Point mutations in a minibinder against a Paenibacillus larvae YkyA family protein

Target, the YkyA family protein: MEKWKGNIEQRKQLLDQKKTGITQAEERLKGIDSEIGKIKSGELKEKAVKMNQAYQDRIKTFGDLYGAYEKAFEQEEELVKSFEKVPTDLNEIKTKVTSYNDSYQKVNELKNKLNKETDQFNQAKDSLYQSAVKKG

Starting minibinder, 79 residues: MLRVEDISDEDLRRFIELYARAKGEKSLSREERRRIAERVMRSEEDRIVVRIIMGIFLAELDLEGKEVDEESIEELILR

Computed backbone of the complex, before any changes:
């Protein structure tokens, strides 16, 4: 059980480090709407808006994913506590396994959403770059 | 922290050359990539667009916790 508790703490620390990436990304992109506003071509501006929106959707989904991981780690800690009880309550463990599985189902749903949003972002990125750089 | 509006013209030129290198199916020469960058930089509007793209790429590296280097940027270009 001590190794399991240590593993949970290591994952929580890594998650906290990853959450700073969201803050840094948001800070770096302050001012992006002003830059988009400088675009005169309606077509280029629309594509820049689309790329930025696709990226903003991804940032939000990363935040939701990290929140879902936090809840899953909490459920995992509760399951560890149930295994440490003497005598062990098998009905409590069964209930907490279900809660643990449900919490990780949410994590998986958000991973799938993130993959779809990444595809949308890459399409918007390629479209904007082609319009600006590979004119022809 | 380097924001989108703070990206220098020199960094933009390097970014455009790197993008052309990564996307070129046949190897573009260094001079051909430089000419592409010069053409883009002569257009105020295209320069703004590329600055936006570069800014979002830098934010993507922040989000993934990766360092800013040519290898990481090339990976994003080819994704």
């Amino acid at each position: 059980m001590e190794k399991w508790k240590g593993n949970i703490e290591q994952r929580k620390q890594l998650l906290d480090q990853k959450k700073t990436g969201i803050t840094q990304a948001e800070e770096r992109l302050k001012g992006i709407d002003s830059e988009i506003g400088k675009i005169k071509s309606g077509e280029l501006k629309e594509k820049a808006v689309k790329m930025n929106q696709a990226y903003q959707d991804r940032i939000k989904t990363f935040g939701d994913l990290y929140g879902a991981y936090e809840k899953a780690f909490e459920q995992e800690e509760e399951l560890v506590k149930s295994f440490e009880k003497v005598p062990t309550d098998l009905n409590e463990i069964k209930t907490k396994v279900t809660s643990y599985n449900d919490s990780y189902q949410k994590v998986n749903e958000l991973k799938n959403k993130l993959n779809k949003e990444t595809d949308q972002f890459n399409q918007a990125k390629d479209s904007l770059y082609q319009s600006a750089v590979k004119k022809g | 922290m380097l924001r989108v509006e703070d990206i220098s013209d020199e960094d933009l030129r390097r970014f455009i050359e790197l993008y052309a290198r990564a996307k070129g199916e046949k190897s573009l020469s260094r001079e051909e990539r430089r000419r592409i960058a010069e053409r883009v930089m002569r257009s105020e509007e295209d320069r703004i667009v590329v600055r936006i793209i570069m800014g979002i790429f830098l934010a993507e590296l922040d989000l993934e916790g990766k360092e800013v280097d040519e290898e990481s940027i090339e990976e994003l270009i080819l994704r």

The site is mostly helical. Its nonpolar surface includes target Leu29, Ile32, Met51, Tyr55, Phe121, Leu128 and Tyr129, with charged Arg28, Glu35, Arg58, Lys125 and Lys135 alongside. Binder helix 3 supplies most of the contacts, joined by the N-terminal loop and parts of the other helices. The structures and all effects on binding come from a model that predicts and scores interfaces, and nothing is measured. Each variant is compared with the parent sequence, the best design up to that point.

1. A20L is predicted to be tolerated. Binder Ala20, in helix 1, only grazes target Tyr129, whereas leucine reaches target Val133. The added nonpolar contact brings no evident benefit, and the parent sequence is kept.

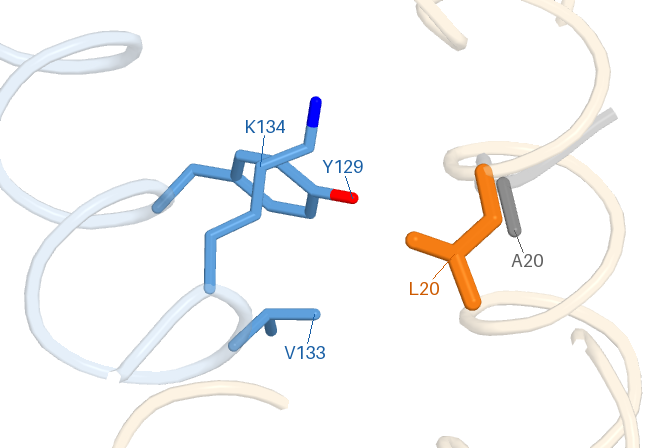
A20L beside target Tyr129, Val133 and Lys134, with the old side chain in gray, the new one in orange and target residues in blue. Each close-up shows one of several predicted models, with close polar atoms joined by dashes; some don't hold up in repeat predictions, and the text doesn't count them.

2. I53T comes out level with the parent sequence in the prediction. Binder Ile53, in helix 3, lies against target Met51, Leu128 and Tyr129, and the smaller, more polar threonine retains only Tyr129. Binder Phe15 and Val50 now meet that tyrosine too, which may compensate. Isoleucine stays.

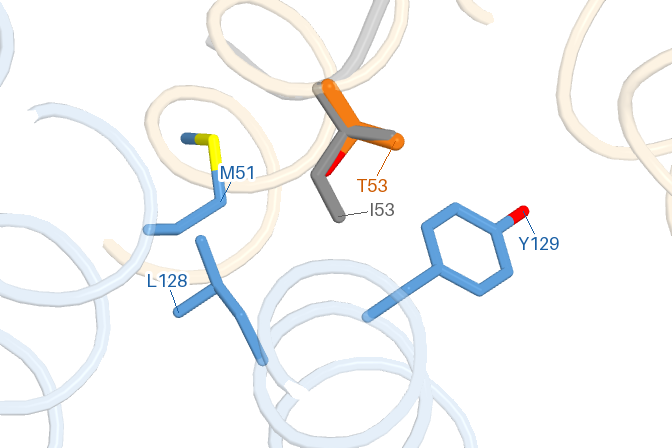
I53T with target Met51, Leu128 and Tyr129.

3. For I56V, the predicted effect is neutral. Binder Ile56, midway along helix 3, touches target Leu29, Ile32, Met51, Tyr55 and Phe121. Valine, a carbon shorter, keeps just the aromatic partners. A branched nonpolar side chain against those rings may be enough here. The mutation is not carried forward.

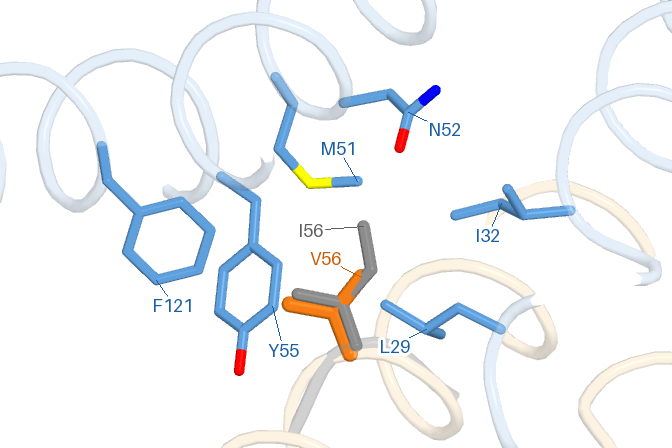
I56V among target Leu29, Ile32, Met51, Tyr55 and Phe121.

4. I53L matches the parent sequence in silico. Leucine at this helix 3 position meets target Met51, Leu128 and Tyr129, just as isoleucine does. Together with the threonine variant, this suggests that exact side-chain shape matters little at binder position 53, which is left as it is.

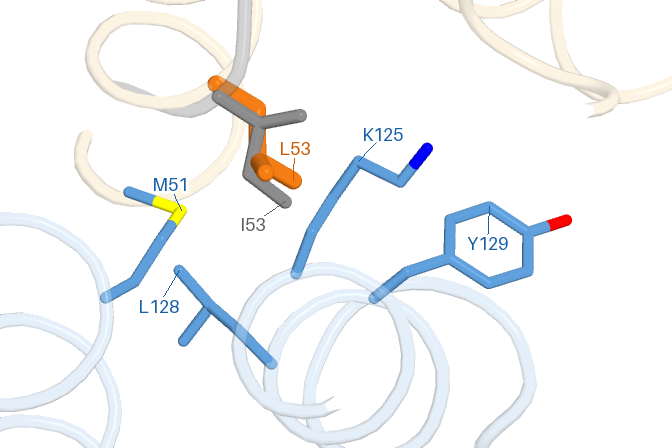
I53L with target Met51, Lys125, Leu128 and Tyr129.

5. D46E gives neither a predicted gain nor a loss. Binder Asp46, early in helix 3, rests against target Ala132 and forms a salt bridge with target Lys135. The longer glutamate keeps the charge but loses the bridge, only skimming target Ala132, Val133 and Lys134. A new hydrogen bond from binder Arg39 to the backbone of target Lys134 may offset this, or the bridge may contribute little. Aspartate is retained.

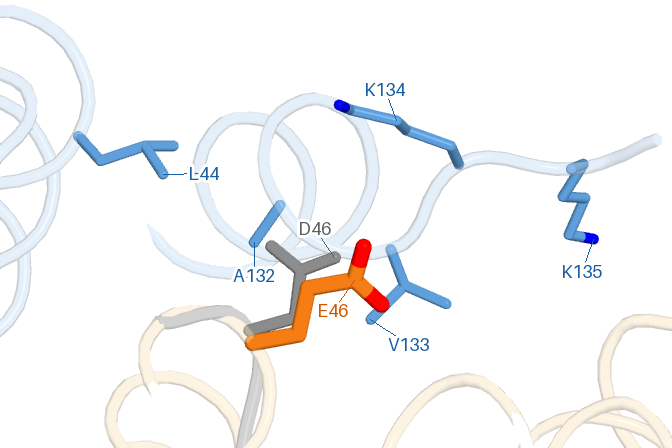
D46E near target Ala132, Val133, Lys134 and Lys135.

6. I16K is predicted to be damaging. Binder Ile16, in helix 1, has only marginal contact with target Tyr129, while lysine lies along target Tyr129 and Val133. A plausible cost is a charge placed beside nonpolar surface, where it is less well solvated. Binder Asp46 and Val49 also lose touch with target Ala132 and Leu44, respectively. The variant is dropped.

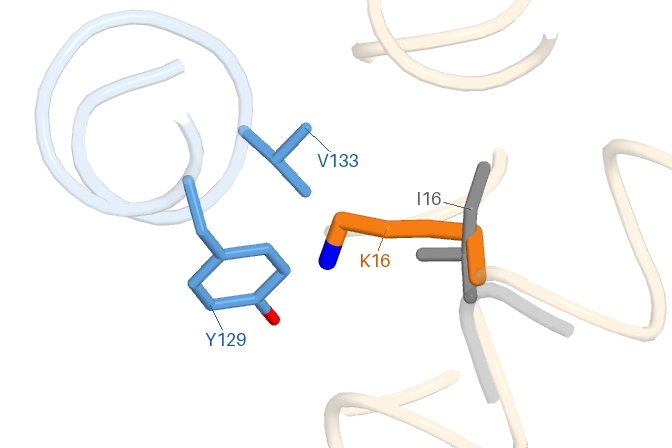
I16K next to target Tyr129 and Val133.

7. I52G underperforms in silico. Binder Ile52, in helix 3, fits against target Ile32, Glu35 and Ile36, whereas glycine scarcely reaches target Ile32 and Met51. Removing the side chain probably leaves a gap in the hydrophobic interface, and glycine may also destabilize the helix. The variant cannot separate these effects. The parent sequence stands.

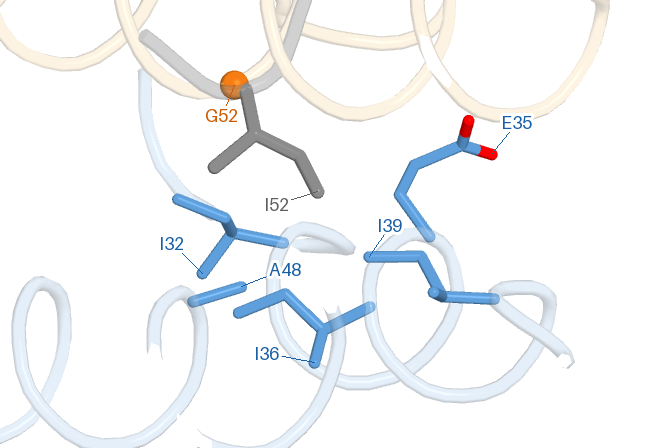
I52G with target Ile32, Glu35, Ile36 and Ile39.

8. D62T leaves predicted binding about the same. Binder Asp62, late in helix 3, contacts target Gln24 and Ala25 and pairs with the charge of target Arg28. Threonine preserves these neighbors and replaces the salt bridge with a hydrogen bond, so a neutral polar partner for the arginine seems sufficient. The mutation is not adopted.

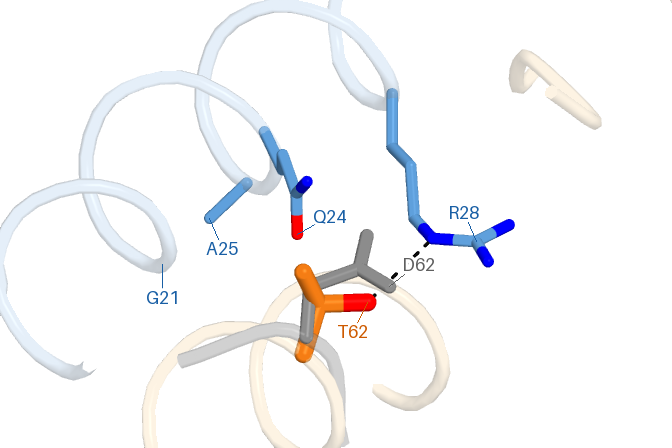
D62T beside target Gly21, Gln24, Ala25 and Arg28.

9. The predicted effect of M1Y is neutral. Binder Met1, in the N-terminal loop, lies across target Gln24, Glu27 and Arg28, while the bulkier, stiffer tyrosine merely brushes Arg28. Chain ends are often mobile, which could explain why the lost contacts cost so little. Methionine remains.

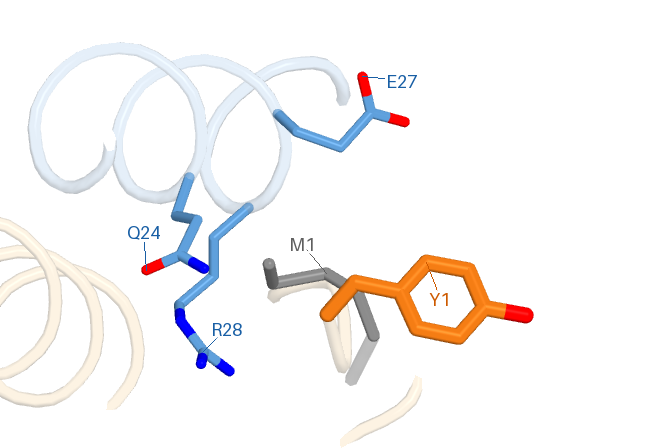
M1Y near target Gln24, Glu27 and Arg28.

10. G55A is tolerated in the prediction. At this helix 3 position, glycine and alanine alike make only glancing contact with target Arg28 and Leu29. Alanine generally suits a helix better, but its methyl group finds little to engage on the target. The parent sequence is unchanged.

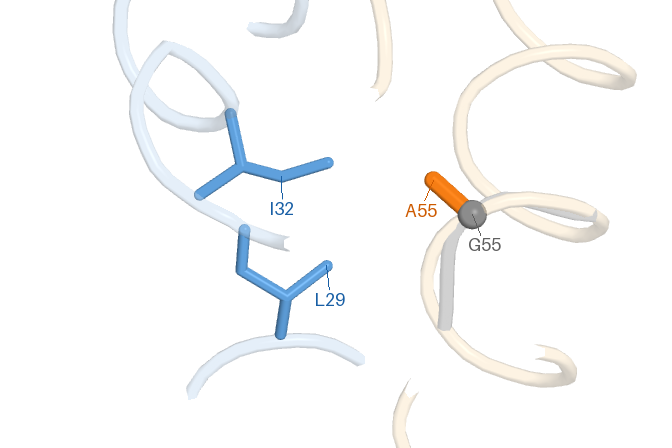
G55A with target Leu29 and Ile32.

11. R79F performs on a par with the parent sequence in silico. The binder's C-terminal Arg79 sits near the like charge of target Arg58. Phenylalanine removes that potential repulsion, and the residue makes a backbone hydrogen bond with target Asn122. However, backbone hydrogen bonds from binder Ala59 to target Tyr55, and from binder Leu76 and Ile77 to target Lys125, disappear. The changes may cancel, and arginine stays.

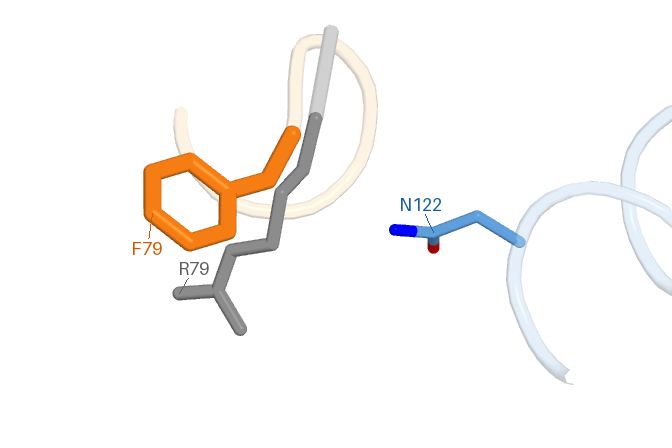
R79F beside target Asn122.

12. R79Q also comes out even in the prediction. Glutamine removes the same positive charge and makes only faint contact with target Asn122. Since neither replacement helps, the nearness of binder Arg79 to target Arg58 is probably a small burden at most. This variant is set aside as well.

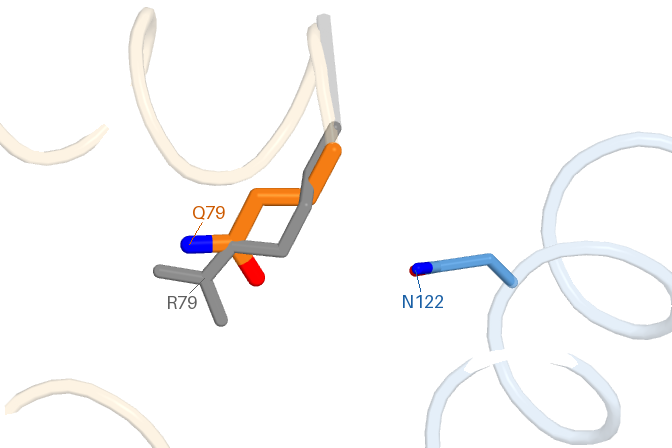
R79Q beside target Asn122.

13. R51K has no appreciable predicted effect. Binder Arg51, in helix 3, forms a salt bridge with target Glu35. Lysine keeps the bridge and also lays its chain against the glutamate. Either cation appears to serve, and arginine is kept.

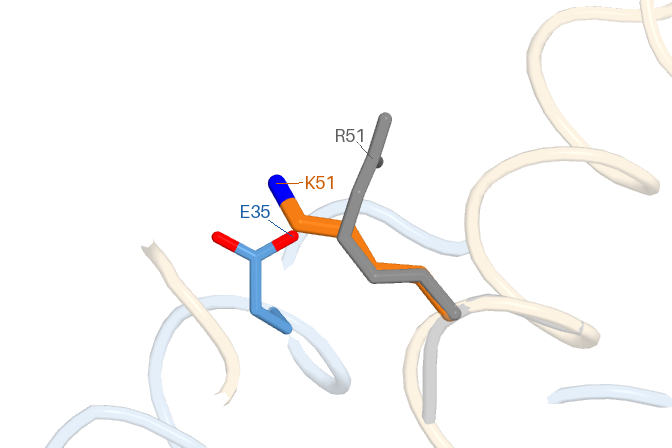
R51K with target Glu35.

14. F57L is predicted to be advantageous. Binder Phe57, in helix 3, leans on target Lys125, while leucine contacts both Lys125 and target Phe121. The smaller aliphatic side chain may fit this surface better than a rigid ring. Neighboring contacts shift too: binder Ile56 gains target Asn52 and loses target Ile32, and binder Glu60 loses its backbone hydrogen bond with target Tyr55. Part of the benefit could therefore come from the helix settling differently. This variant becomes the parent sequence.

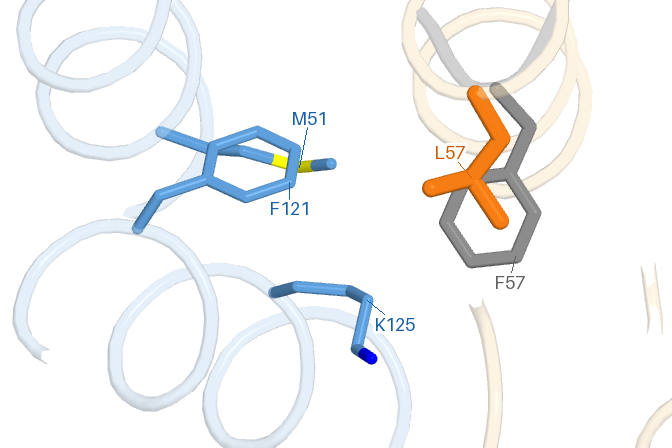
F57L among target Met51, Phe121 and Lys125.

15. E60T, added to F57L, comes out ahead in the prediction. Binder Glu60, in helix 3, contacts target Tyr55 and forms a salt bridge with target Arg58. Threonine only grazes target Tyr55, Arg58 and Phe121, so its own contacts do not explain the gain. Possibly a long, charged side chain beside these aromatic rings costs more in desolvation than its bridge repays. Elsewhere, binder Ile52 gains contact with target Ile39. The parent sequence now carries both mutations.

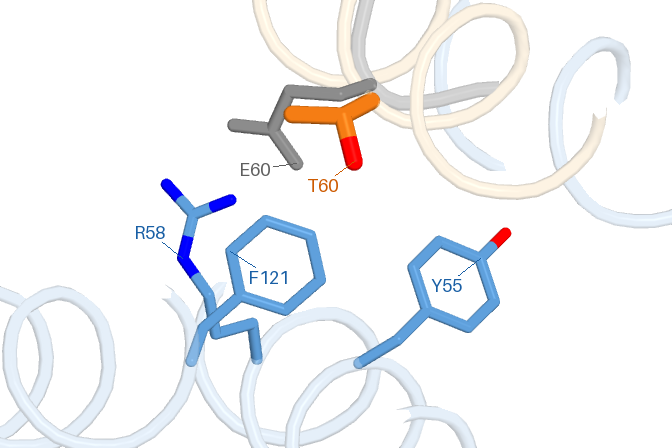
E60T with target Tyr55, Arg58 and Phe121.

16. D46L is predicted to be tolerated in the double mutant. Leucine gives up the salt bridge between binder Asp46 and target Lys135 for nonpolar contact with target Ala132 and Lys135, while binder Val49 loses touch with that alanine. As with D46E, the bridge appears dispensable. The mutation is not taken up.

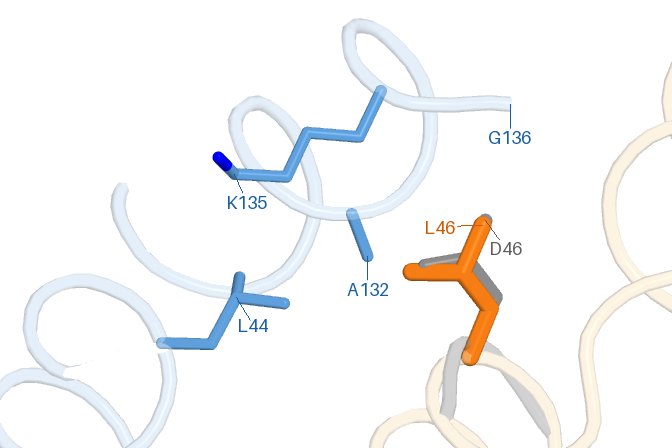
D46L near target Leu44, Ala132, Lys135 and Gly136.

The best design carries F57L and E60T, and it outperforms the starting minibinder by a large margin in silico, with a confidently predicted interface. In its model, target Arg58 forms a salt bridge with binder Glu64.

Final sequence: MLRVEDISDEDLRRFIELYARAKGEKSLSREERRRIAERVMRSEEDRIVVRIIMGILLATLDLEGKEVDEESIEELILR

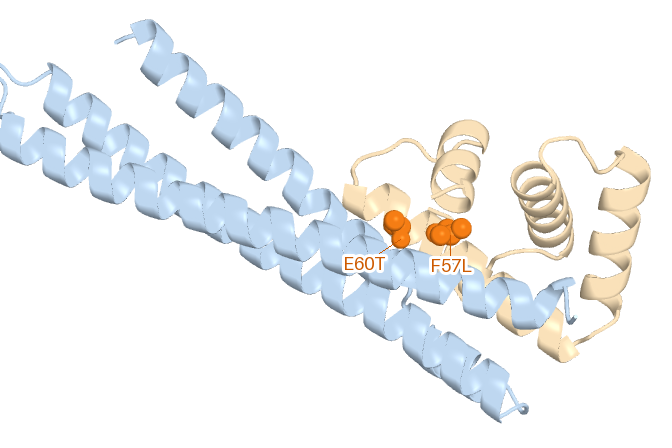
The whole final complex, with the target in pale blue, the binder in pale orange and the side chains changed by F57L and E60T as orange spheres.

The predictions favor a binder that lays a largely aliphatic helix face along the target's nonpolar surface, here through binder Val49, Ile52, Ile53, Ile56, Leu57, Ala59 and Leu63. Binder position 52 appears to need a substantial hydrophobic side chain against target Ile32 and Ile36, although glycine is the only alternative examined. Leucine is preferred to phenylalanine at binder position 57, facing target Phe121 and Lys125, and small, neutral threonine is preferred to glutamate at 60. There is more latitude at binder position 53, which accepts leucine or threonine, and at 56, which accepts valine.

Around this face, the predictions accept either arginine or lysine at binder position 51, opposite target Glu35, and either aspartate or threonine at 62, opposite target Arg28. The substitutions examined at binder positions 1, 20, 46, 55 and 79 make little difference. The predictions argue against glycine at binder position 52 and against lysine at 16, next to target Tyr129 and Val133. They also caution against treating every added contact or salt bridge as a gain, since a side chain's fit to its surroundings appears to matter more.